The binder covered a patch made of a helical stretch near the target's N-terminus, with several exposed hydrophobic side chains, and a neighbouring loop. The target was a bacterial PIN domain nuclease, and the binder a 121-residue nanobody. Nothing was measured at the bench: the structures and outcomes alike came from prediction.

Target sequence: MNYLVDTHYLLWSLFSPENIGDKVKGILTKPQSIKFVSQITFWEISLKYSLGKLELSGITPSQLLLETEKAGYVIQEMHSEDLASFWQLPVMAGHRDPFDRLLIWQCMRHKLTFVSADKRAKDYCQHGLLLAE

Starting nanobody: QVQLVESGGGLVQAGGSLRLSCAASGFTISKYAMWWYRQAPGKEREWVAAISSDGGRTWYADSVKGRFTISRDNAKNTVYLQMNSLKPEDTAVYYCNVNDGFHPDGGINYWGQGTQVTVSA

Here is the predicted structure of the unmutated complex.
């Protein structure tokens, strides 16, 4: 099974793993599972860090990338075709976060099962999103 | 009412050791990463160390790496900072902090009152 985690679950898995429920923890610890993090997640983290909207203290986004790889995550590349085709993702009322919508689109294009706390993600399942939650 | 109370500060000669404690009340630390910061007179507060909620990961500022060790005892609701090979540059007020800024609703951010560490030459 190939999973892609959102920014929230990545940060929880590194800093506050006790907050992760048993179902998701089971997914993230299965030896046969491949767990991915999108390149766009690190752009989101770096942007929010620079704006003071994400507190990492003296742990830089570059150091966080290294910790992510040490934790066994595979960095999923965002290809030009993924970006250029994003216009095909249906617009859902009230779901406007471009980072979340890009992750959903990447999951749909690459058949990755999405691990997310975003309750709006389920609305995309009728369009082909595989959702772990 | 959430409270973090640091203790264990004091005066020590260079090369000495101190162990700081941060006791939490009003919440349970087991679900949160915990941080130590310090602030020297006339300087901005700087990060020192962090520990994940389960204690499995630790992070240190370059200036203290190899000399300081952060640890936690979730059963005692307490975080520790073992400070070895102390230098005059380590003189500061040391603060413990709980911060969960990852939560969509803005998270929690609580600070202790601080404990003074003074390292004499």
């Amino acid at each position: 099974m190939n999973y892609l985690v959102d920014t929230h679950y990545l940060l929880w898995s590194l800093f506050s793993p006790e907050n992760i429920g048993d179902k998701v923890k089971g997914i993230l610890t299965k030896p046969q599972s491949i767990k991915f993090v999108s390149q766009i997640t690190f752009w989101e983290i770096s942007l929010k860090y620079s704006l003071g909207k994400l507190e990492l203290s003296g742990i830089t986004p570059s150091q966080l990338l290294l910790e992510t790889e040490k934790a066994g995550y595979v960095i999923q590349e965002m290809h030009s075709e993924d970006l250029a085709s994003f216009w095909q993702l249906p617009v859902m009322a009230g779901h406007r976060d471009p980072f979340d919508r890009l992750l959903i689109w990447q999951c749909m294009r690459h058949k990755l099962t999405f691990v997310s706390a975003d309750k709006r993600a389920k609305d995309y399942c009728q369009h082909g999103l595989l959702l772990a939650e | 009412q959430v409270q973090l109370v640091e203790s264990g500060g004091g005066l020590v000669q260079a090369g000495g050791s101190l162990r700081l404690s941060c006791a939490a009340s009003g919440f349970t630390i087991s679900k949160y990463a915990m941080w130590w910061y310090r602030q020297a007179p006339g300087k901005e507060r700087e990060w020192v160390a962090a520990i994940s909620s389960d204690g499995g990961r630790t992070w240190y500022a370059d200036s203290v790496k190899g000399r300081f060790t952060i640890s936690r005892d979730n059963a005692k609701n307490t975080v520790y900072l073992q400070m070895n090979s102390l230098k005059p540059e380590d003189t500061a007020v040391y603060y413990c902090n709980v911060n969960d800024g990852f939560h969509p609703d803005g998270g929690i951010n609580y600070w202790g009152q601080g404990t003074q560490v003074t390292v004499s030459a």

Residues are numbered sequentially along each chain, without an antibody scheme. Each variant was built on, and compared with, the best design so far, which I call the working design.

The first variant was S30G/D54I/P104F. In CDR2, D54 lay against the target's P17 and E18, close to the like charge of the latter, while S30 and P104 only grazed target E18 and H8, respectively. Under these mutations, predicted affinity fell sharply. No reliable complex emerged, so any benefit of removing the charge repulsion could not be seen.

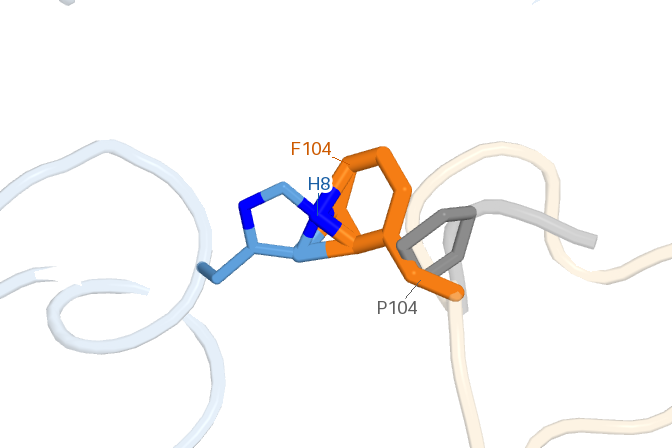
P104F beside target H8, with the old side chain gray, the new one orange and the target's residues blue. Throughout, dashed lines are the polar contacts of just the one model drawn; the text goes by what most predictions agree on, which may be fewer bonds.

Y32W/D54E/R57K changed D54 along with Y32, which brushed target S16, and R57, which hydrogen-bonded to the target's S13 backbone and rested on its L14. Here the mutations lowered predicted binding, and the binder's placement became uncertain. Both charges were preserved, so side-chain length and shape may have mattered.

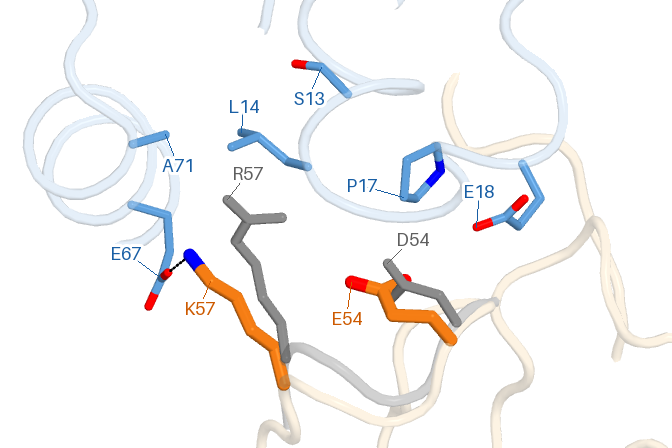
D54E and R57K with target S13, L14, P17 and E18.

W35F/S53L/F102Y altered W35, which sat against target S57, and S53, which hydrogen-bonded to the target's backbone at F15 and E18. In CDR3, F102 nestled among target L11, W12, F15 and L54. Versus the working design, this variant was predicted to be much the weaker binder. It had no dependable pose, though leucine would necessarily lack serine's hydrogen-bonding hydroxyl.

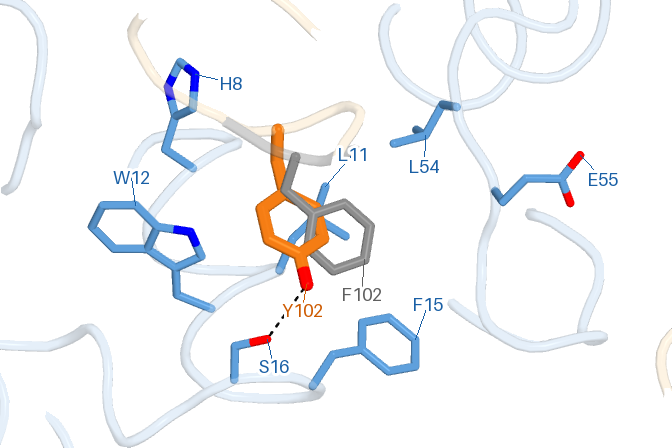
F102Y among target L11, W12, F15 and L54.

In K31G/S52E/D100L, the outgoing K31 touched target N19 and bonded to it through its own backbone, S52 lay on target F15, and D100 skimmed target W12. The thing to know about this set is that it greatly weakened the modelled interaction. The binding mode was unresolved; a carboxylate against the F15 ring was one plausible liability.

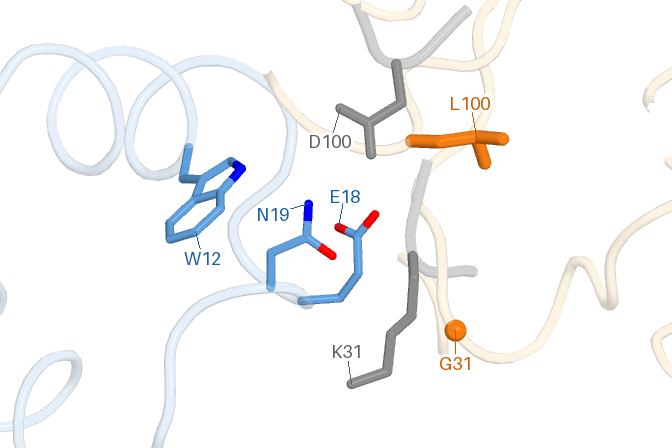
K31G and D100L near target W12, E18 and N19.

Y32S/D100F/F102H combined two marginal contacts, Y32 near target S16 and D100 near target W12, with the hydrophobic contacts of F102. The binder came out likely far looser than the working design. There was no trustworthy pose, but the more polar histidine may have suited the greasy patch poorly.

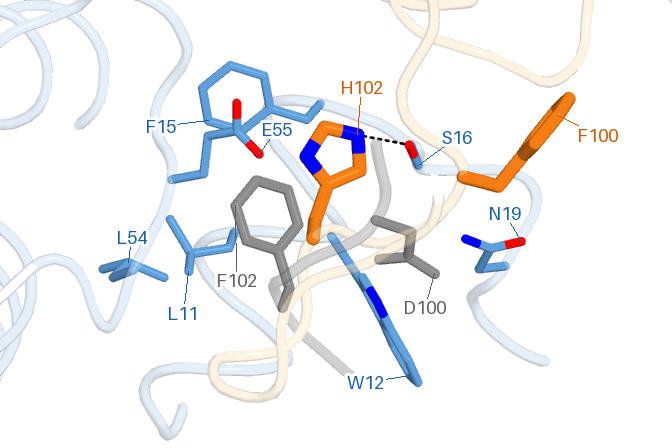
F102H and D100F with target L11, W12, F15 and L54.

S52A/F102S/P104T replaced S52 on target F15, F102 in the hydrophobic patch, and P104 at the fringe by target H8. This variant lost much of its predicted affinity and could not be placed with confidence. Serine could hardly have filled the space of a phenyl ring, although the other mutations may have contributed.

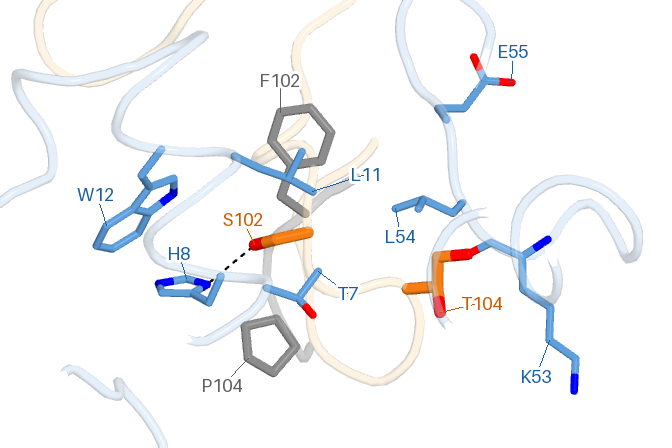
F102S and P104T with target H8, L11, W12 and L54.

S30G/S52F/P104T again changed S52, against target F15, with the light contacts of S30 to target E18 and P104 to target H8. Under this combination, computed affinity dropped steeply. No convincing complex formed, so whether the new ring crowded F15 remained conjecture.

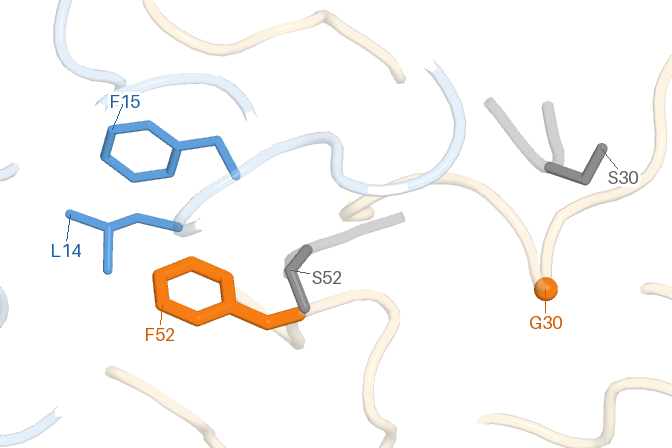
S52F and S30G, with target L14 and F15.

S30L/Y32F/A33F lay entirely in CDR1, where A33 rested on target F15 while S30 and Y32 just reached target E18 and S16. Here the mutations cut predicted binding severely. The pose was again uncertain, and I suspect there was too little room for phenylalanine at position 33.

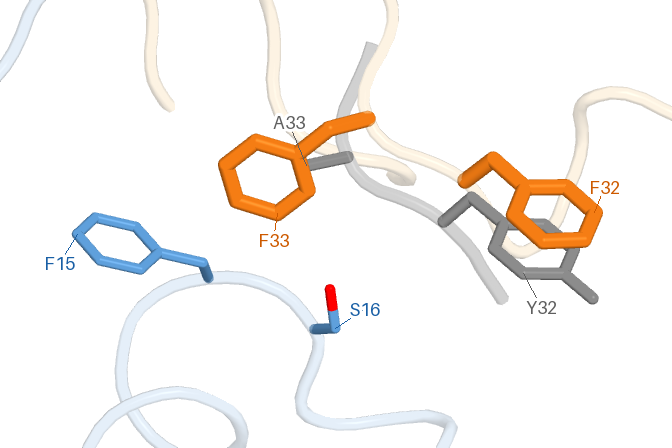
A33F and Y32F beside target F15 and S16.

S30R/G101L/H103N changed residues that did little directly: S30 grazed target E18, G101 grazed target L54, and H103 had no consistent partner. Versus the working design, this variant was predicted to be much the stronger binder, and it took over that role. L101 now leaned on target F15, while F102 gave up F15 and picked up target H8. R30 still only brushed E18, and N103 made no lasting contact. Extra hydrophobic burial by leucine was the most visible explanation, but it was not tested alone.

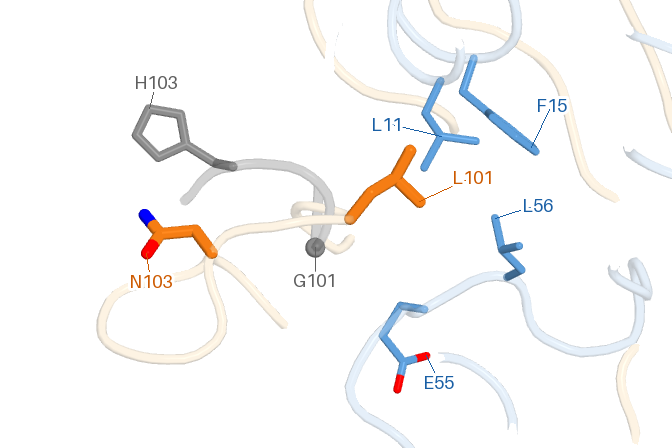
G101L and H103N with target L11, F15, E55 and L56.

R30S/F102L/N103S exchanged R30, marginal at target E18, the non-contacting N103, and F102, now against target H8, L11 and W12. What mattered about this set was that it weakened the predicted interaction substantially. L102 kept L11 and W12, reached target F15 and made a backbone hydrogen bond to W12, but lost H8. L101 gained target E55, whereas S53 lost its hold on target E18 and K31 no longer packed against target N19. The smaller side chain may have reseated the binder at the expense of CDR1 and CDR2.

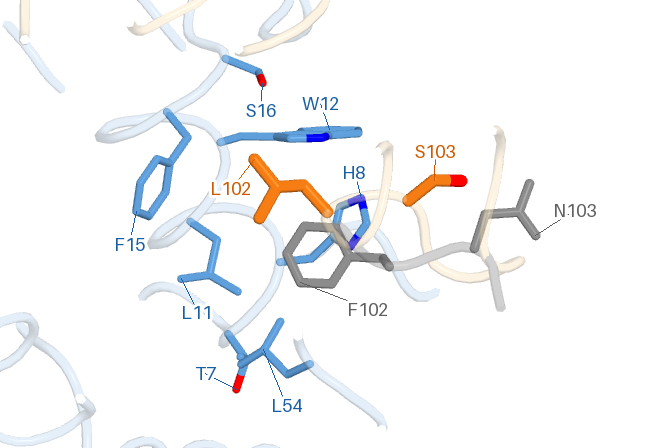
F102L and N103S with target H8, L11, W12 and F15.

A33P/L101M/D105E changed the two residues A33 and L101, both on target F15, and D105, which had no regular contact. The binder came out likely tighter and became the working design. P33 and M101 both kept F15, and M101 added target L56 and a backbone-to-backbone hydrogen bond with target E55. P104 also settled against E55, while E105 stayed clear. Flexible methionine may have bridged helix and loop better than leucine, and proline may have stiffened CDR1, but their effects were not separated.

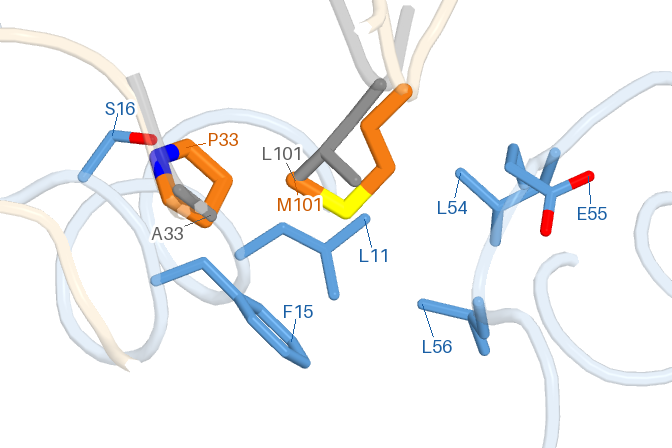
L101M and A33P with target F15, E55 and L56.

S53L/N99Y/F102L removed S53 from its contacts with target F15 through E18, N99 from the edge of target E55, and F102 from among target H8, L11, W12 and L54. This variant lost a great deal of predicted affinity and had no reliable pose. As with the earlier S53L, bulk may have disturbed the close approach of the two backbones.

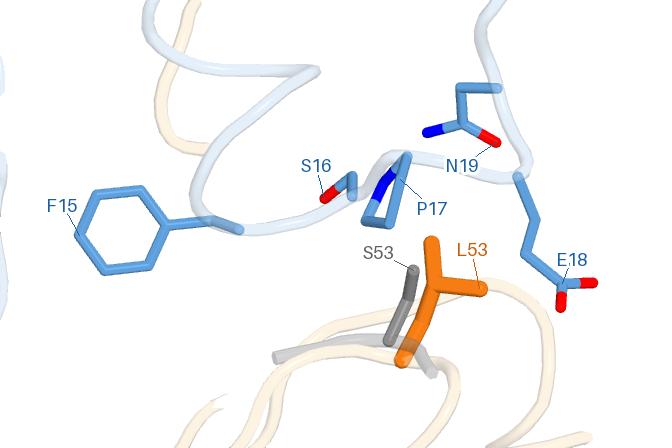
S53L beside target F15, S16, P17 and E18.

K31N/M101K/F102Q replaced K31, against target E18 and N19, along with M101, on target F15 and L56, and F102 in its hydrophobic patch. Under these mutations, modelled affinity fell a long way. N31 added hydrogen bonds to target E18 and N19, but K101 touched only target E55, and Q102 left the patch for F15 and the E55 backbone. R57 lost its bond to target S13, and P104 slipped off target K53 and E55. The new polar contacts apparently could not repay the lost hydrophobic packing.

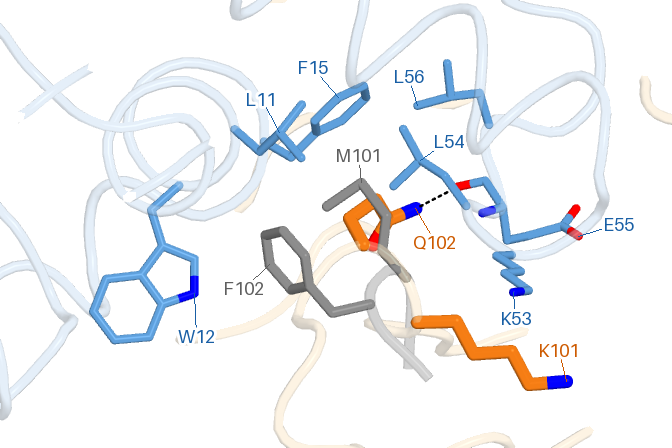
F102Q and M101K with target L11, W12, F15, L54, E55 and L56.

S52Y/D54E/M101L altered S52 on target F15, D54 on target P17 and E18, and M101 between the target's helix and loop. Here predicted binding dropped heavily, with no credible pose. Leucine at 101 had been accommodated before, which cast more suspicion on the enlarged CDR2 side chains.

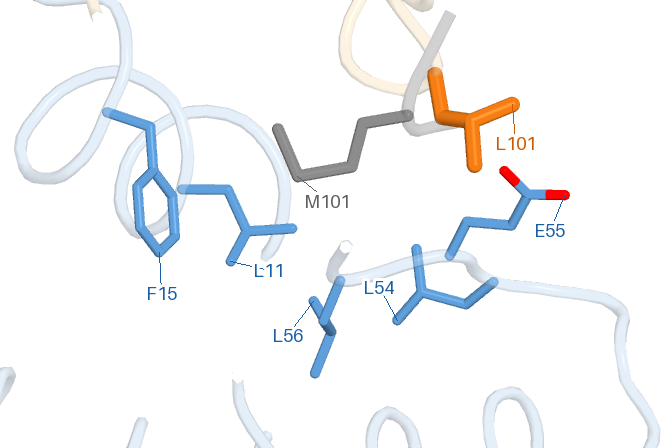
M101L with target F15, L54, E55 and L56.

R30S/P33A/M101L restored earlier residues in place of R30, grazing target E18, P33, on target F15, and M101, which also held target E55 and L56. Versus the working design, this variant was predicted to be far weaker. A33 and L101 kept F15, but the L56 contact and E55 backbone bond disappeared. P104 left target K53, although Y37 gained packing on target S57. A poorer grip on the loop probably contributed; any role for R30 was not evident from its contacts.

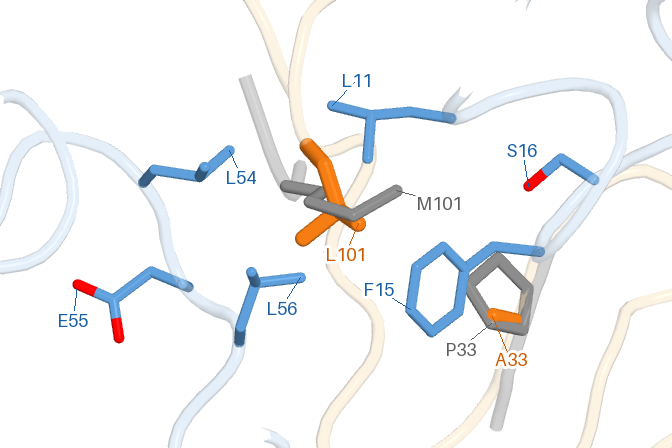
M101L and P33A with target F15, E55 and L56.

The best design overall carried S30R/A33P/G101M/H103N/D105E. It had a confidently modelled interface and was predicted to bind far better than the starting nanobody.

Final nanobody: QVQLVESGGGLVQAGGSLRLSCAASGFTIRKYPMWWYRQAPGKEREWVAAISSDGGRTWYADSVKGRFTISRDNAKNTVYLQMNSLKPEDTAVYYCNVNDMFNPEGGINYWGQGTQVTVSA

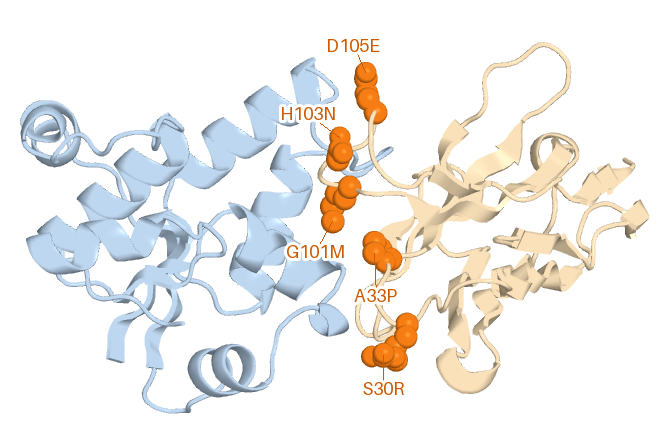
The final complex, with the target pale blue, the binder pale orange and side chains differing from the start as orange spheres.

For this target, the predictions favored surrounding its F15 with binder P33, S52, W59 and M101, with the methionine also reaching the target loop at E55 and L56. They favored phenylalanine at binder position 102, against target H8, L11, W12 and L54: every variant replacing it fared much worse, though always with other mutations present. Along the target's S13 to N19 stretch, they favored keeping binder K31, S53, D54 and R57 for close packing and hydrogen bonds involving backbone atoms. Framework W35, Y37 and W47 covered the target loop around S57. The changes to be wary of were any substitution at binder S52, bulk at 33 or 53, and polar side chains at 101 and 102 in place of hydrophobic ones.